Target, a bacterial TusA family sulfurtransferase (residues cited without a prefix): MDVKEDHLLDARGLKCPMPSVKTALALEQLESGGIVKVIIDDPVSRNDLPQWVKGNGHHVLGIEEKDDCVEVYVKKGGG

Starting antibody Fv (heavy chain H: and light chain L:, each numbered sequentially): VH: EVQLQQSGPELVKPGASVKVSCKASGYTFTYYPMYWVKQSHGKSLEWIGYIYTDTGGTSYNQKFKGKATLTVDKSSSTAFMHLNSLTSEDSAVYYCAREGPGEGEFKQYWGQGTSVTVSS VL: DIVLTQSPASLAVSLGQRATISCKASQSVTRYFGIIINWYQQKPGQPPKLLIYANSYLASAIPARFSGSGSGTDFTLNIHPVQEEDAATYYCQQISVSPLTFGGGTKLEIK

Structure prediction before any mutation:
Amino acid sequence: MDVKEDHLLDARGLKCPMPSVKTALALEQLESGGIVKVIIDDPVSRNDLPQWVKGNGHHVLGIEEKDDCVEVYVKKGGG
Amino acid sequence: EVQLQQSGPELVKPGASVKVSCKASGYTFTYYPMYWVKQSHGKSLEWIGYIYTDTGGTSYNQKFKGKATLTVDKSSSTAFMHLNSLTSEDSAVYYCAREGPGEGEFKQYWGQGTSVTVSS
Amino acid sequence: DIVLTQSPASLAVSLGQRATISCKASQSVTRYFGIIINWYQQKPGQPPKLLIYANSYLASAIPARFSGSGSGTDFTLNIHPVQEEDAATYYCQQISVSPLTFGGGTKLEIK
Repeated sequence: MDVKEDHLLDARGLKCPMPSVKTALALEQLESGGIVKVIIDDPVSRNDLPQWVKGNGHHVLGIEEKDDCVEVYVKKGGG
Repeated sequence: EVQLQQSGPELVKPGASVKVSCKASGYTFTYYPMYWVKQSHGKSLEWIGYIYTDTGGTSYNQKFKGKATLTVDKSSSTAFMHLNSLTSEDSAVYYCAREGPGEGEFKQYWGQGTSVTVSS
Repeated sequence: DIVLTQSPASLAVSLGQRATISCKASQSVTRYFGIIINWYQQKPGQPPKLLIYANSYLASAIPARFSGSGSGTDFTLNIHPVQEEDAATYYCQQISVSPLTFGGGTKLEIK
């Protein structure tokens, strides 16, 4: 699906829980409905980040697998 | 070869304004937020805020709201911090920094610092 | 705001011995990841240098004699064995919630 992010967050090289920590900070700056594309390469964070997103009232719009990373599209939930 | 080059030292009078620049090179400027940090002589570090270089969205330490304004110019890959209504308490070294991937590793990159001296 | 209290404010350690630096947060956070601490070394006239990120991960190119530990509100930086080049000021920073506050610093001297 083609989703246009409002913000790109490159979290490659970061280990769990840092992608979730950085995503939380990025979402603070967005209005409800704003979209962050998060780039991760940590195997543990592939599960951790989507779980954190959902557990905190946000939405995972999609996950795109790439050769050496994963792109997670996060939509800020209602505030 | 990520580099953050800050503008030179400023000696200014109380009540004036100053604009510190931080020119980024060696990476895609819009991929990483820019942090700003204050350090008064002989004292601890204070986080001022950060700016998302792709959107211009900001997060400020409440202590610096109204004092500092963070902006970016994407075309020049440069982040700016504007300090207004300067007093002696604003005299400090100011750093820009970014973090994220560099050379295949997670890294932090800091500017060399910009000294601002407010003298009567 | 989360206030980080470092102790001691200064310490002097003999070459080859252990330096232990404490960082205490004024409150916990409700996020599942808790308080997340970075540790920095700063020498005069230089910007801070990242040593430890996310409580315990060693930053790139940092010697293994630096280690971080702790959870909840209590965090520790250890340097063992202490070497001459470790004379510096050390800062903790929490990065879990804005504002991203720093501790007051701990000055390490080699005696």

All structures were modeled, and every effect on binding is a prediction rather than a measurement.

## Round 1

The binder carrying H:T55N and L:Y53L was predicted to bind about as well as the starting design, which remained the baseline. In CDR-H2, H:T55 had rested against H7 of a target strand, whereas asparagine formed a hydrogen bond to the D6 backbone. The framework residue L:Y53 had lain against M18, but leucine only grazed L14. The H:Y35 hydrogen bond to K22 and the L:L100 contact with L25 were also lost. The new polar contact may have offset these losses.

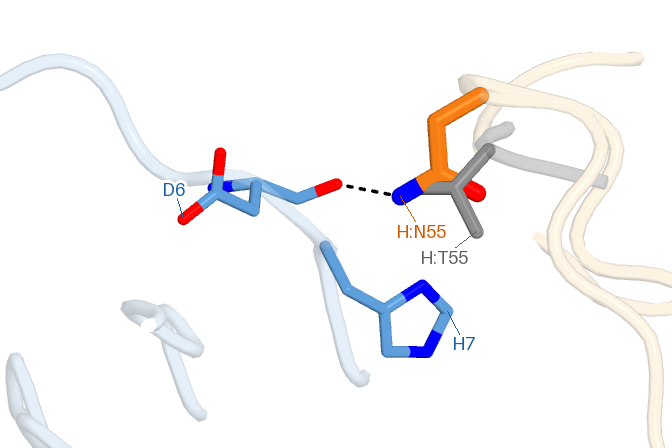
H:T55N near D6 and H7, with the old side chain in gray, the new one in orange and target residues in blue. Dashes in these pictures mark polar contacts in a single prediction; some don't hold up in repeat predictions, and the text doesn't count them.

## Round 2

The substitution set H:T55V, L:I36T and L:S98N ranked below the baseline in predicted binding. H:V55 left H7 and only brushed D6. In CDR-L1, the smaller, polar L:T36 stayed marginally near M18 and V21 but no longer reached P17. In CDR-L3, L:N98 failed to reproduce the serine's hydrogen bond to E28. Although L:Y53 gained contact with L14, hydrogen bonds from H:Y35 to K22 and from H:Y50 to the L25 backbone disappeared, as did the packing of H:Y52 against A26. This general loosening along the target helix probably explained the decline.

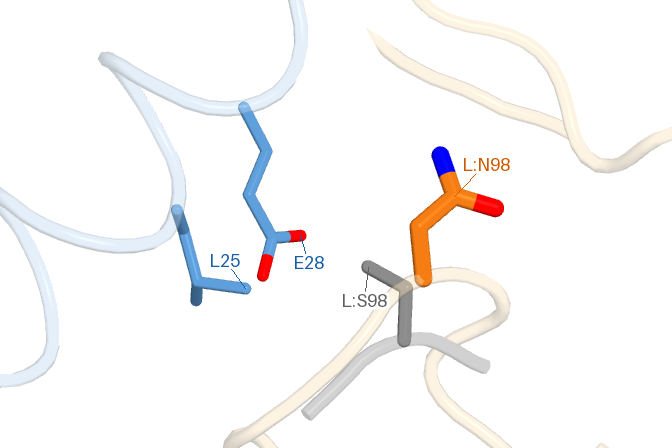
L:S98N with target residues L25 and E28.

## Round 3

With H:T55I, L:R31G and L:I36L, predicted affinity improved. H:I55 kept the contact with H7, offering the imidazole ring a larger nonpolar surface. L:L36 settled against P17, which isoleucine had only skimmed, perhaps because leucine branches farther from the backbone. L:31 had no stable target contact as either arginine or glycine. The H:T58 backbone gained a hydrogen bond to Q29, while H:Y50 and L:L100 lost their interactions with L25. Better nonpolar fit was a plausible cause, although no substitution was isolated. All three were carried into the new baseline.

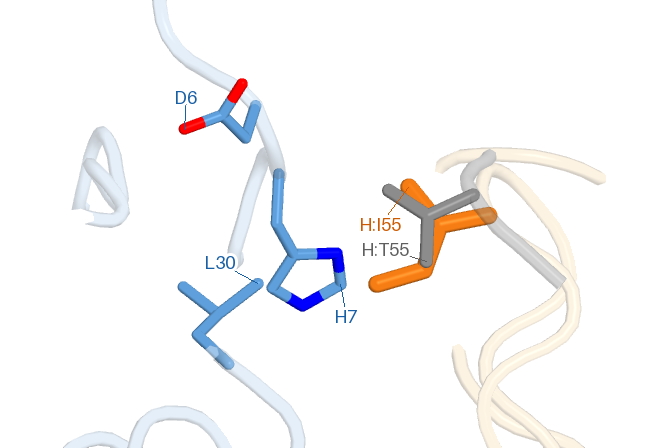
H:T55I beside target residues D6, H7 and L30.

## Round 4

The variant carrying H:Y31L and L:L36G was predicted to bind far more weakly than the baseline. In CDR-H1, the H:Y31 ring had covered L8, whereas leucine made only glancing contact with L8 and D10. Glycine at L:36 removed the side chain that had met P17. A new contact between L:Y32 and D48 evidently did not compensate for reduced packing at these separate sites.

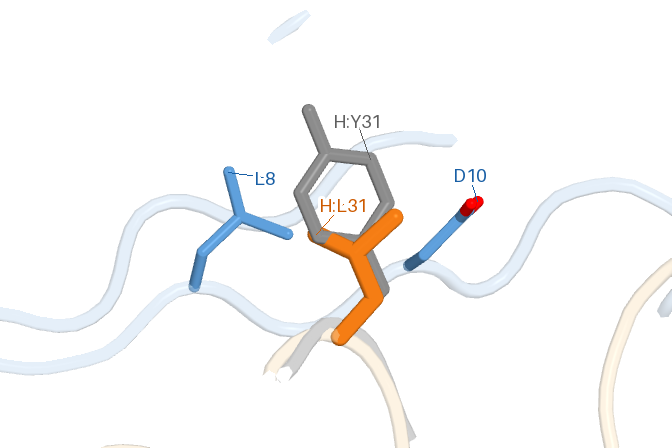
H:Y31L with target residues L8 and D10.

## Round 5

The substitution set H:S59G and L:Y53L fell far below the baseline in predicted binding. No reliable binding arrangement emerged, so new contacts could not be assigned. In the baseline, H:S59 of CDR-H2 had just reached Q29, and L:Y53 had spanned L14 and M18. Because L:Y53L had been tolerated alongside H:T55N in round 1, it was not a sufficient explanation. Added flexibility from glycine, or the changed background, may have contributed.

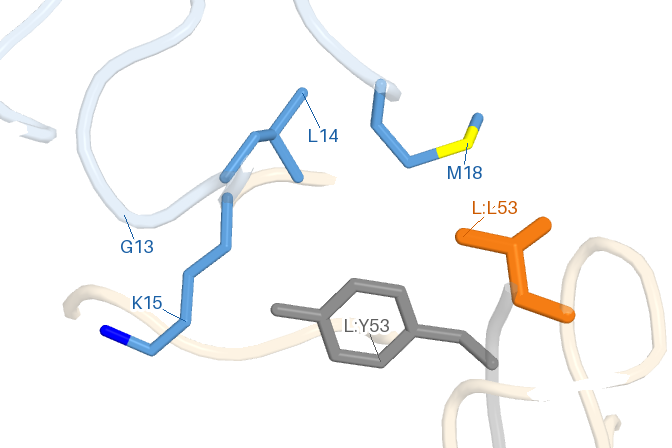
L:Y53L near target residues G13, L14, K15 and M18.

## Round 6

After H:Y32S and L:V29T were introduced, predicted affinity rose. H:Y32 in CDR-H1 had both lain against D10 and hydrogen-bonded to it, while serine made no persistent target contact. Its neighbor H:Y31 now covered D10 as well as L8. L:29 in CDR-L1 stayed out of the interface before and after. Removing one bulky ring may have let the adjacent ring sit better on the strand, but the contacts alone did not clearly explain the gain. Both substitutions joined the baseline.

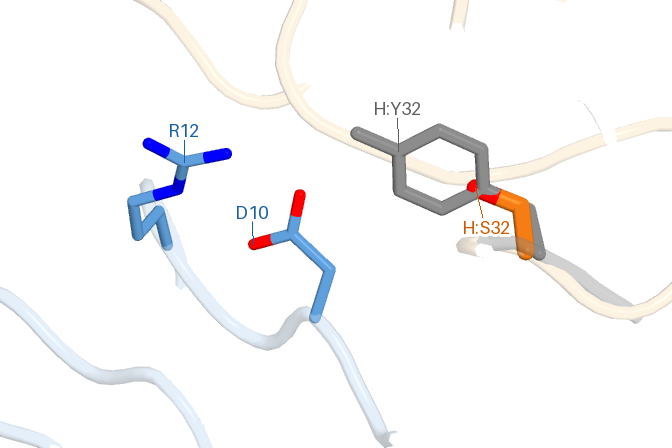
H:Y32S near target residues D10 and R12.

## Round 7

The binder carrying H:Y31N, H:F106N and L:F33M was predicted to underperform the baseline by a wide margin. H:Y31 had covered L8 and D10, and H:F106 in CDR-H3 had covered G13 and L14 of a target loop. Neither asparagine held a contact, consistent with a small amide being a poor substitute for a broad ring. In CDR-L1, L:M33 retained the phenylalanine's contacts with P17, S20 and V21 but lost W52. An L:Y32 hydrogen bond to D48 and closer packing of L:L36 against P17 did not rescue the variant.

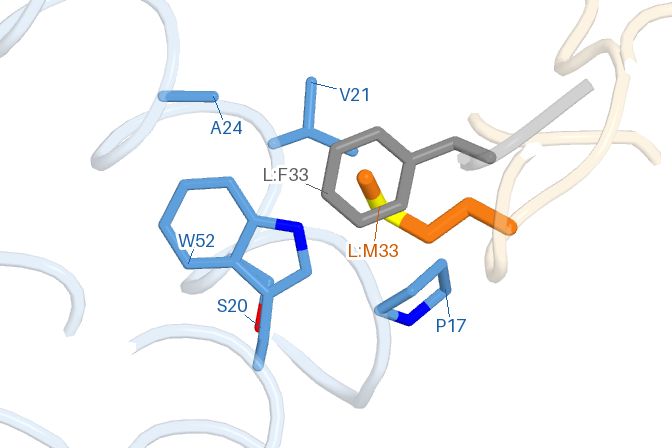
L:F33M among target residues P17, S20, V21, A24 and W52.

## Round 8

The substitution set H:Y52F and H:D54Y, both in CDR-H2, stood below the baseline in predicted binding. H:F52 still contacted H7, A26 and Q29 but, lacking a hydroxyl, could not hydrogen-bond to the A26 backbone. H:D54 had formed hydrogen bonds to H7 and the L8 backbone. Tyrosine instead lay along E5 through L8 and hydrogen-bonded to E5. The original polar anchors thus appeared to be worth more than the broader contact surface.

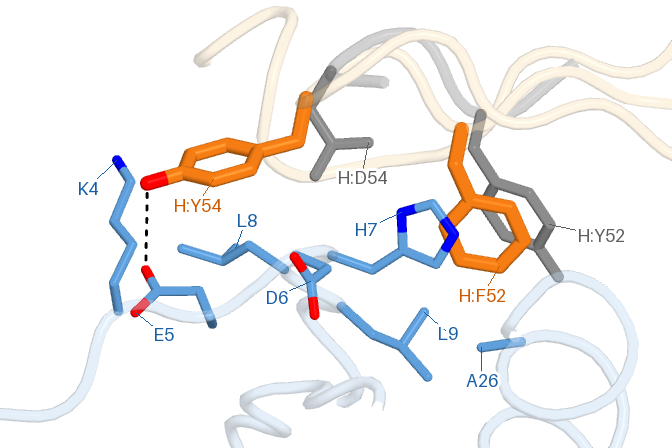
H:Y52F and H:D54Y beside target residues K4 through L9 and A26.

## Round 9

With H:Y31F, H:Y52S and L:Y53I, predicted affinity dropped sharply. The complex could not be modeled with confidence. The replaced tyrosines had contacted L8 and D10 (H:Y31), H7, A26 and Q29 (H:Y52), and L14 and M18 (L:Y53). Serine was probably too short to bridge strand and helix from H:52, and isoleucine offered less reach at L:53, but the individual effects could not be separated.

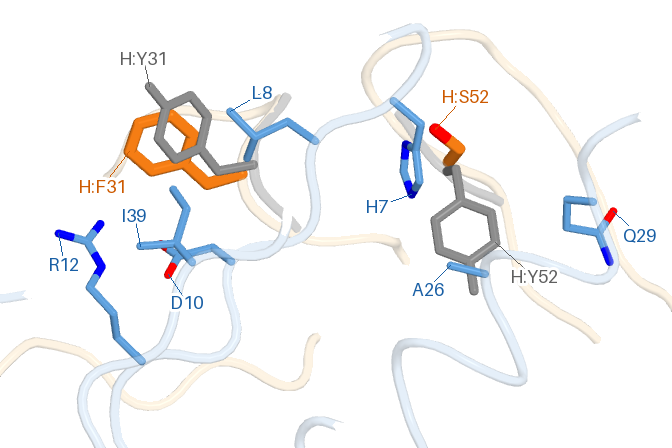
H:Y52S and H:Y31F, superimposed on the earlier design's pose, near target residues H7, L8, D10, A26 and Q29.

## Round 10

The variant carrying H:Y31H and L:A54F was predicted to bind much less well than the baseline. Histidine preserved the L8 contact and replaced packing against D10 with a hydrogen bond. In CDR-L2, L:F54 contacted M18 as alanine had. H:Y50 gained contact with Q29, but the hydrogen bonds from H:Y35 to K22 and from L:Y57 to the C16 backbone were lost. A large ring at L:54 may have crowded M18 and displaced neighboring contacts, although a cost from the histidine could not be excluded.

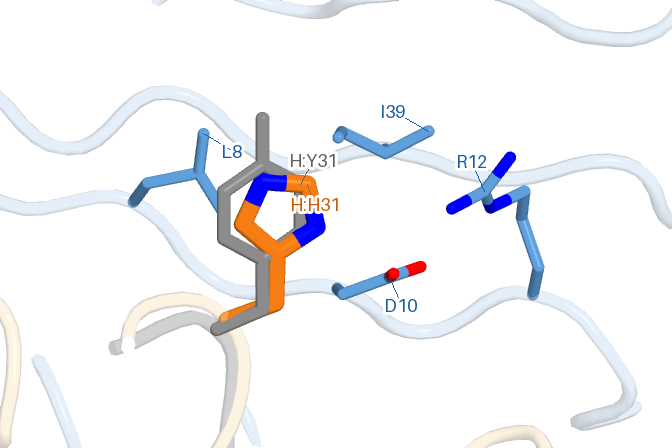
H:Y31H with target residues L8, D10, R12 and I39.

## Round 11

The substitution set L:Y32L and L:F33I was roughly level with the baseline in predicted binding and was not retained. L:L32 met W52 as tyrosine had, and L:I33 preserved the contacts with P17, S20, V21 and W52. L:L36 also moved closer to P17. This largely nonpolar patch therefore seemed to accept branched aliphatic side chains from CDR-L1 as readily as aromatic ones.

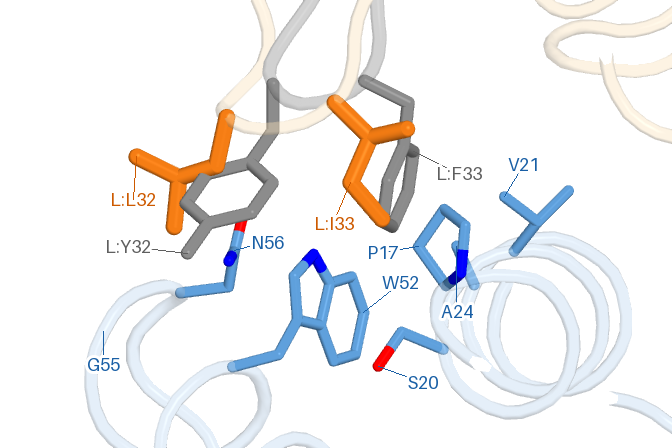
L:F33I and L:Y32L against target residues P17, S20, V21 and W52.

## Round 12

Following H:Y50L and H:Y52H, predicted affinity declined. H:Y50 in CDR-H2 had been only loosely associated with L25 and Q29, and leucine made no lasting contact. H:H52 stayed against H7 and A26 and formed a hydrogen bond to H7, but it lost Q29 and the bond to the A26 backbone. The shorter ring apparently could not match the tyrosine's reach to the helix.

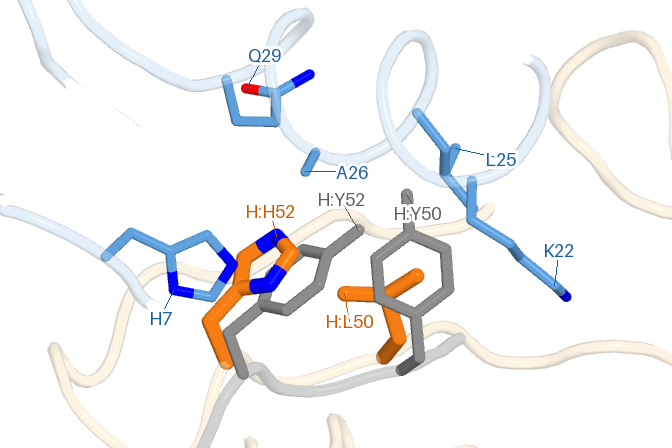
H:Y52H and H:Y50L near target residues H7, L25, A26 and Q29.

## Round 13

The binder carrying H:Y31L, H:F106I and L:A54F was predicted to be far weaker than the baseline. H:L31 only skimmed L8, D10 and R12, and H:I106 exchanged packing against G13 and L14 for faint contact with L14 and K22. L:F54 extended beyond M18 to V21, K22 and L25, and the binder shifted on the target. H:I55 gained contact with D6, L:F33 reached A24, and the H:G104 and G13 backbones formed a hydrogen bond. However, H:Y52 lost A26 entirely and H:Y35 lost its bond to K22. Added bulk at L:54 and reduced bulk in the heavy chain may together have unseated the binder.

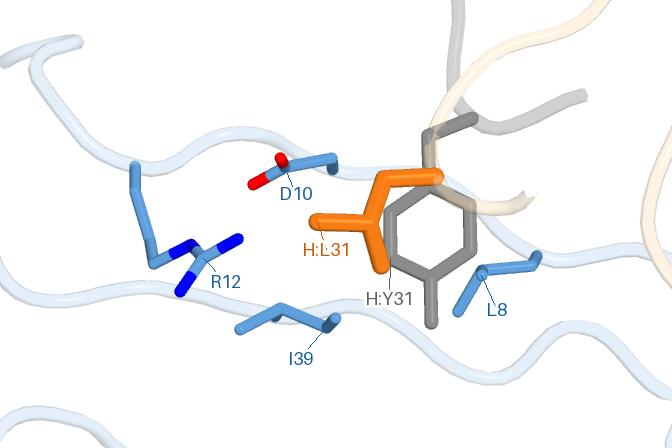
H:Y31L near target residues L8, D10, R12 and I39.

## Round 14

The substitution set H:S59R and L:L36V trailed the baseline in predicted binding. Arginine replaced the serine's marginal Q29 contact with a salt bridge to E28. L:L36 had lightly touched P17, M18 and V21, while the shorter valine approached only M18. A peripheral salt bridge often contributes little because both charges are already well hydrated, and here it may have been outweighed by poorer filling near P17.

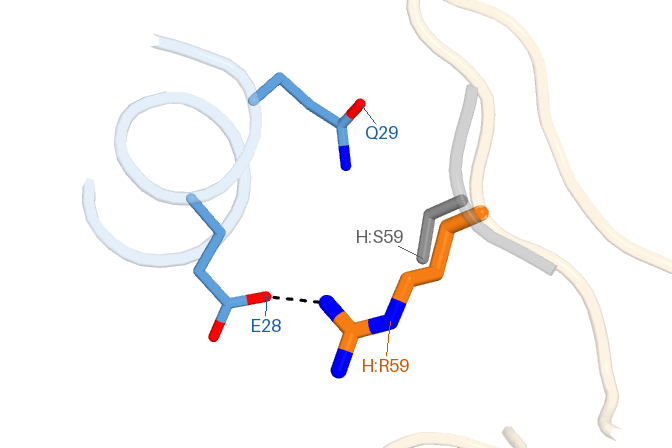
H:S59R with target residues E28 and Q29.

## Round 15

With H:G57T and L:F33Q, predicted affinity was essentially unchanged, and the baseline was kept. In CDR-H2, threonine lay against Q29, which glycine had scarcely reached, and H:S59 also closed on Q29. L:Q33 retained P17 and V21 but gave up S20 and W52. Either the gains at Q29 balanced those losses, or the contacts of L:33 with S20 and W52 contributed little.

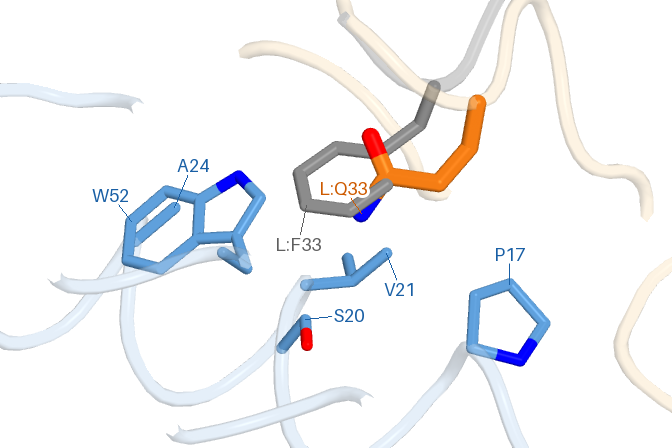
L:F33Q among target residues P17, S20, V21, A24 and W52.

## Round 16

The variant carrying H:T58L, L:F33M and L:Y53Q was predicted to fall well short of the baseline in binding. H:T58 in CDR-H2 had made slight contact with Q29, and H:L58 hydrogen-bonded to it through the backbone. L:M33 kept only P17, losing S20, V21 and W52, while L:Q53 merely brushed L14 and M18, which tyrosine had covered. L:Y57 also lost its packing against K15, although H:F106 gained A11. The light chain's combined retreat from the target loop and helix was the likeliest cause.

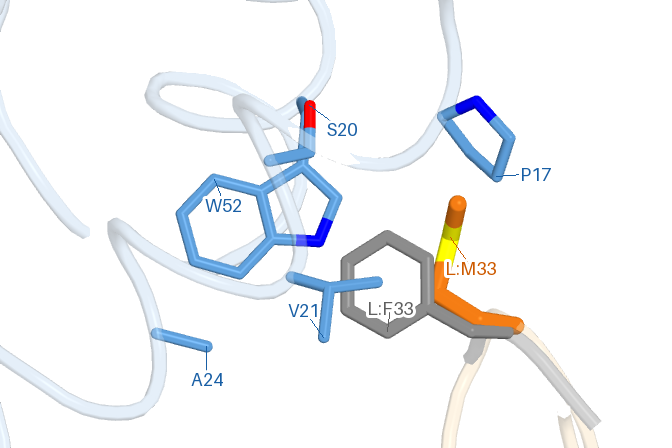
L:F33M with target residues P17, S20, V21, A24 and W52.

## Round 17

The substitution set L:Y53V and L:A54Q placed below the baseline in predicted binding. Valine held neither of the tyrosine's contacts with L14 and M18. L:Q54 stayed against M18 and added hydrogen bonds to the K15 and C16 backbone, while L:Y57 lost its own bond to C16. L:L36 drew closer to P17 and M18. The glutamine thus seemed partly to replace an existing interaction, leaving the lost nonpolar contact at L:53 uncompensated.

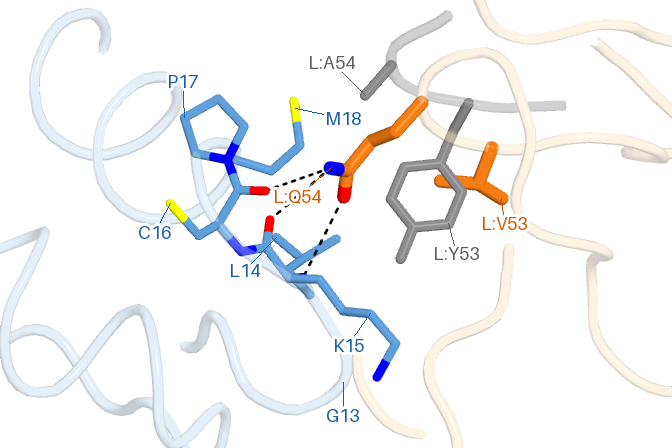
L:A54Q and L:Y53V along target residues G13 through M18.

## Round 18

On introduction of H:Y52W and H:P101V, predicted affinity worsened. Tryptophan retained H7, A26 and Q29 and also reached L9, but the hydrogen bond to the A26 backbone was absent. In CDR-H3, H:P101 had rested against D10 and R12, whereas valine kept only R12. The missing hydroxyl and the loss of proline's conformational restraint could each have contributed.

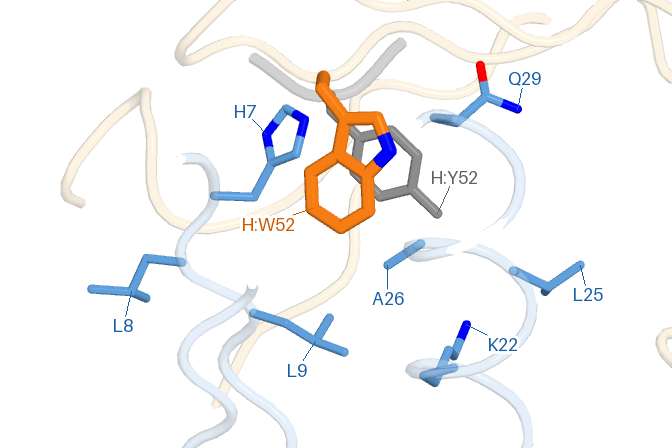
H:Y52W among target residues H7, L9, A26 and Q29.

## Final design and target preferences

The best design was the baseline established in round 6, carrying H:Y32S, H:T55I, L:V29T, L:R31G and L:I36L. It was predicted to bind far better than the starting design, with a confidently modeled interface.

Final sequence: VH: EVQLQQSGPELVKPGASVKVSCKASGYTFTYSPMYWVKQSHGKSLEWIGYIYTDIGGTSYNQKFKGKATLTVDKSSSTAFMHLNSLTSEDSAVYYCAREGPGEGEFKQYWGQGTSVTVSS VL: DIVLTQSPASLAVSLGQRATISCKASQSTTGYFGILINWYQQKPGQPPKLLIYANSYLASAIPARFSGSGSGTDFTLNIHPVQEEDAATYYCQQISVSPLTFGGGTKLEIK

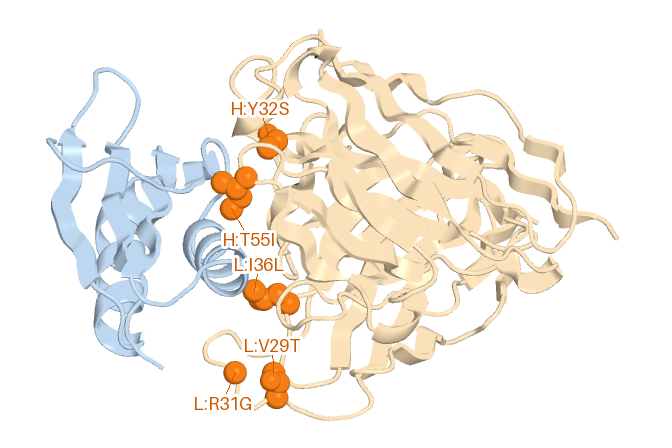
The final complex, with the target in pale blue, the binder in pale orange and side chains that differ from the start as orange spheres.

Because substitutions were always made in combination, preferences at single positions remained inferences. On the target strand, the predictions favored tyrosine at H:31 over L8 and D10, a small neighbor at H:32, aspartate at H:54 bonding to H7 and the L8 backbone, and isoleucine at H:55 against H7. They also favored tyrosine at H:52, whose ring bridged strand and helix while its hydroxyl reached the A26 backbone. Every variant that replaced H:Y31 or H:Y52 was predicted to bind less well, even with another aromatic residue.

From R12 to M18, the predictions favored nonpolar coverage by H:P101, H:F106 and L:Y53, with a small alanine at L:54 and leucine at L:36 near P17. L:I95 against M18, the L:Y57 hydrogen bond to the C16 backbone, and the H:E99 salt bridge and H:Y35 hydrogen bond to K22 completed this region, although those binder residues were never varied. The patch around V21 and W52 was more permissive, tolerating leucine at L:32 and isoleucine or glutamine at L:33, though both combinations containing L:F33M fared much worse.

Overall, the predictions argued against shrinking the rings at H:31 and H:106, enlarging L:54, shortening L:36, or giving up established packing and backbone hydrogen bonds for new polar contacts at the edge of the interface.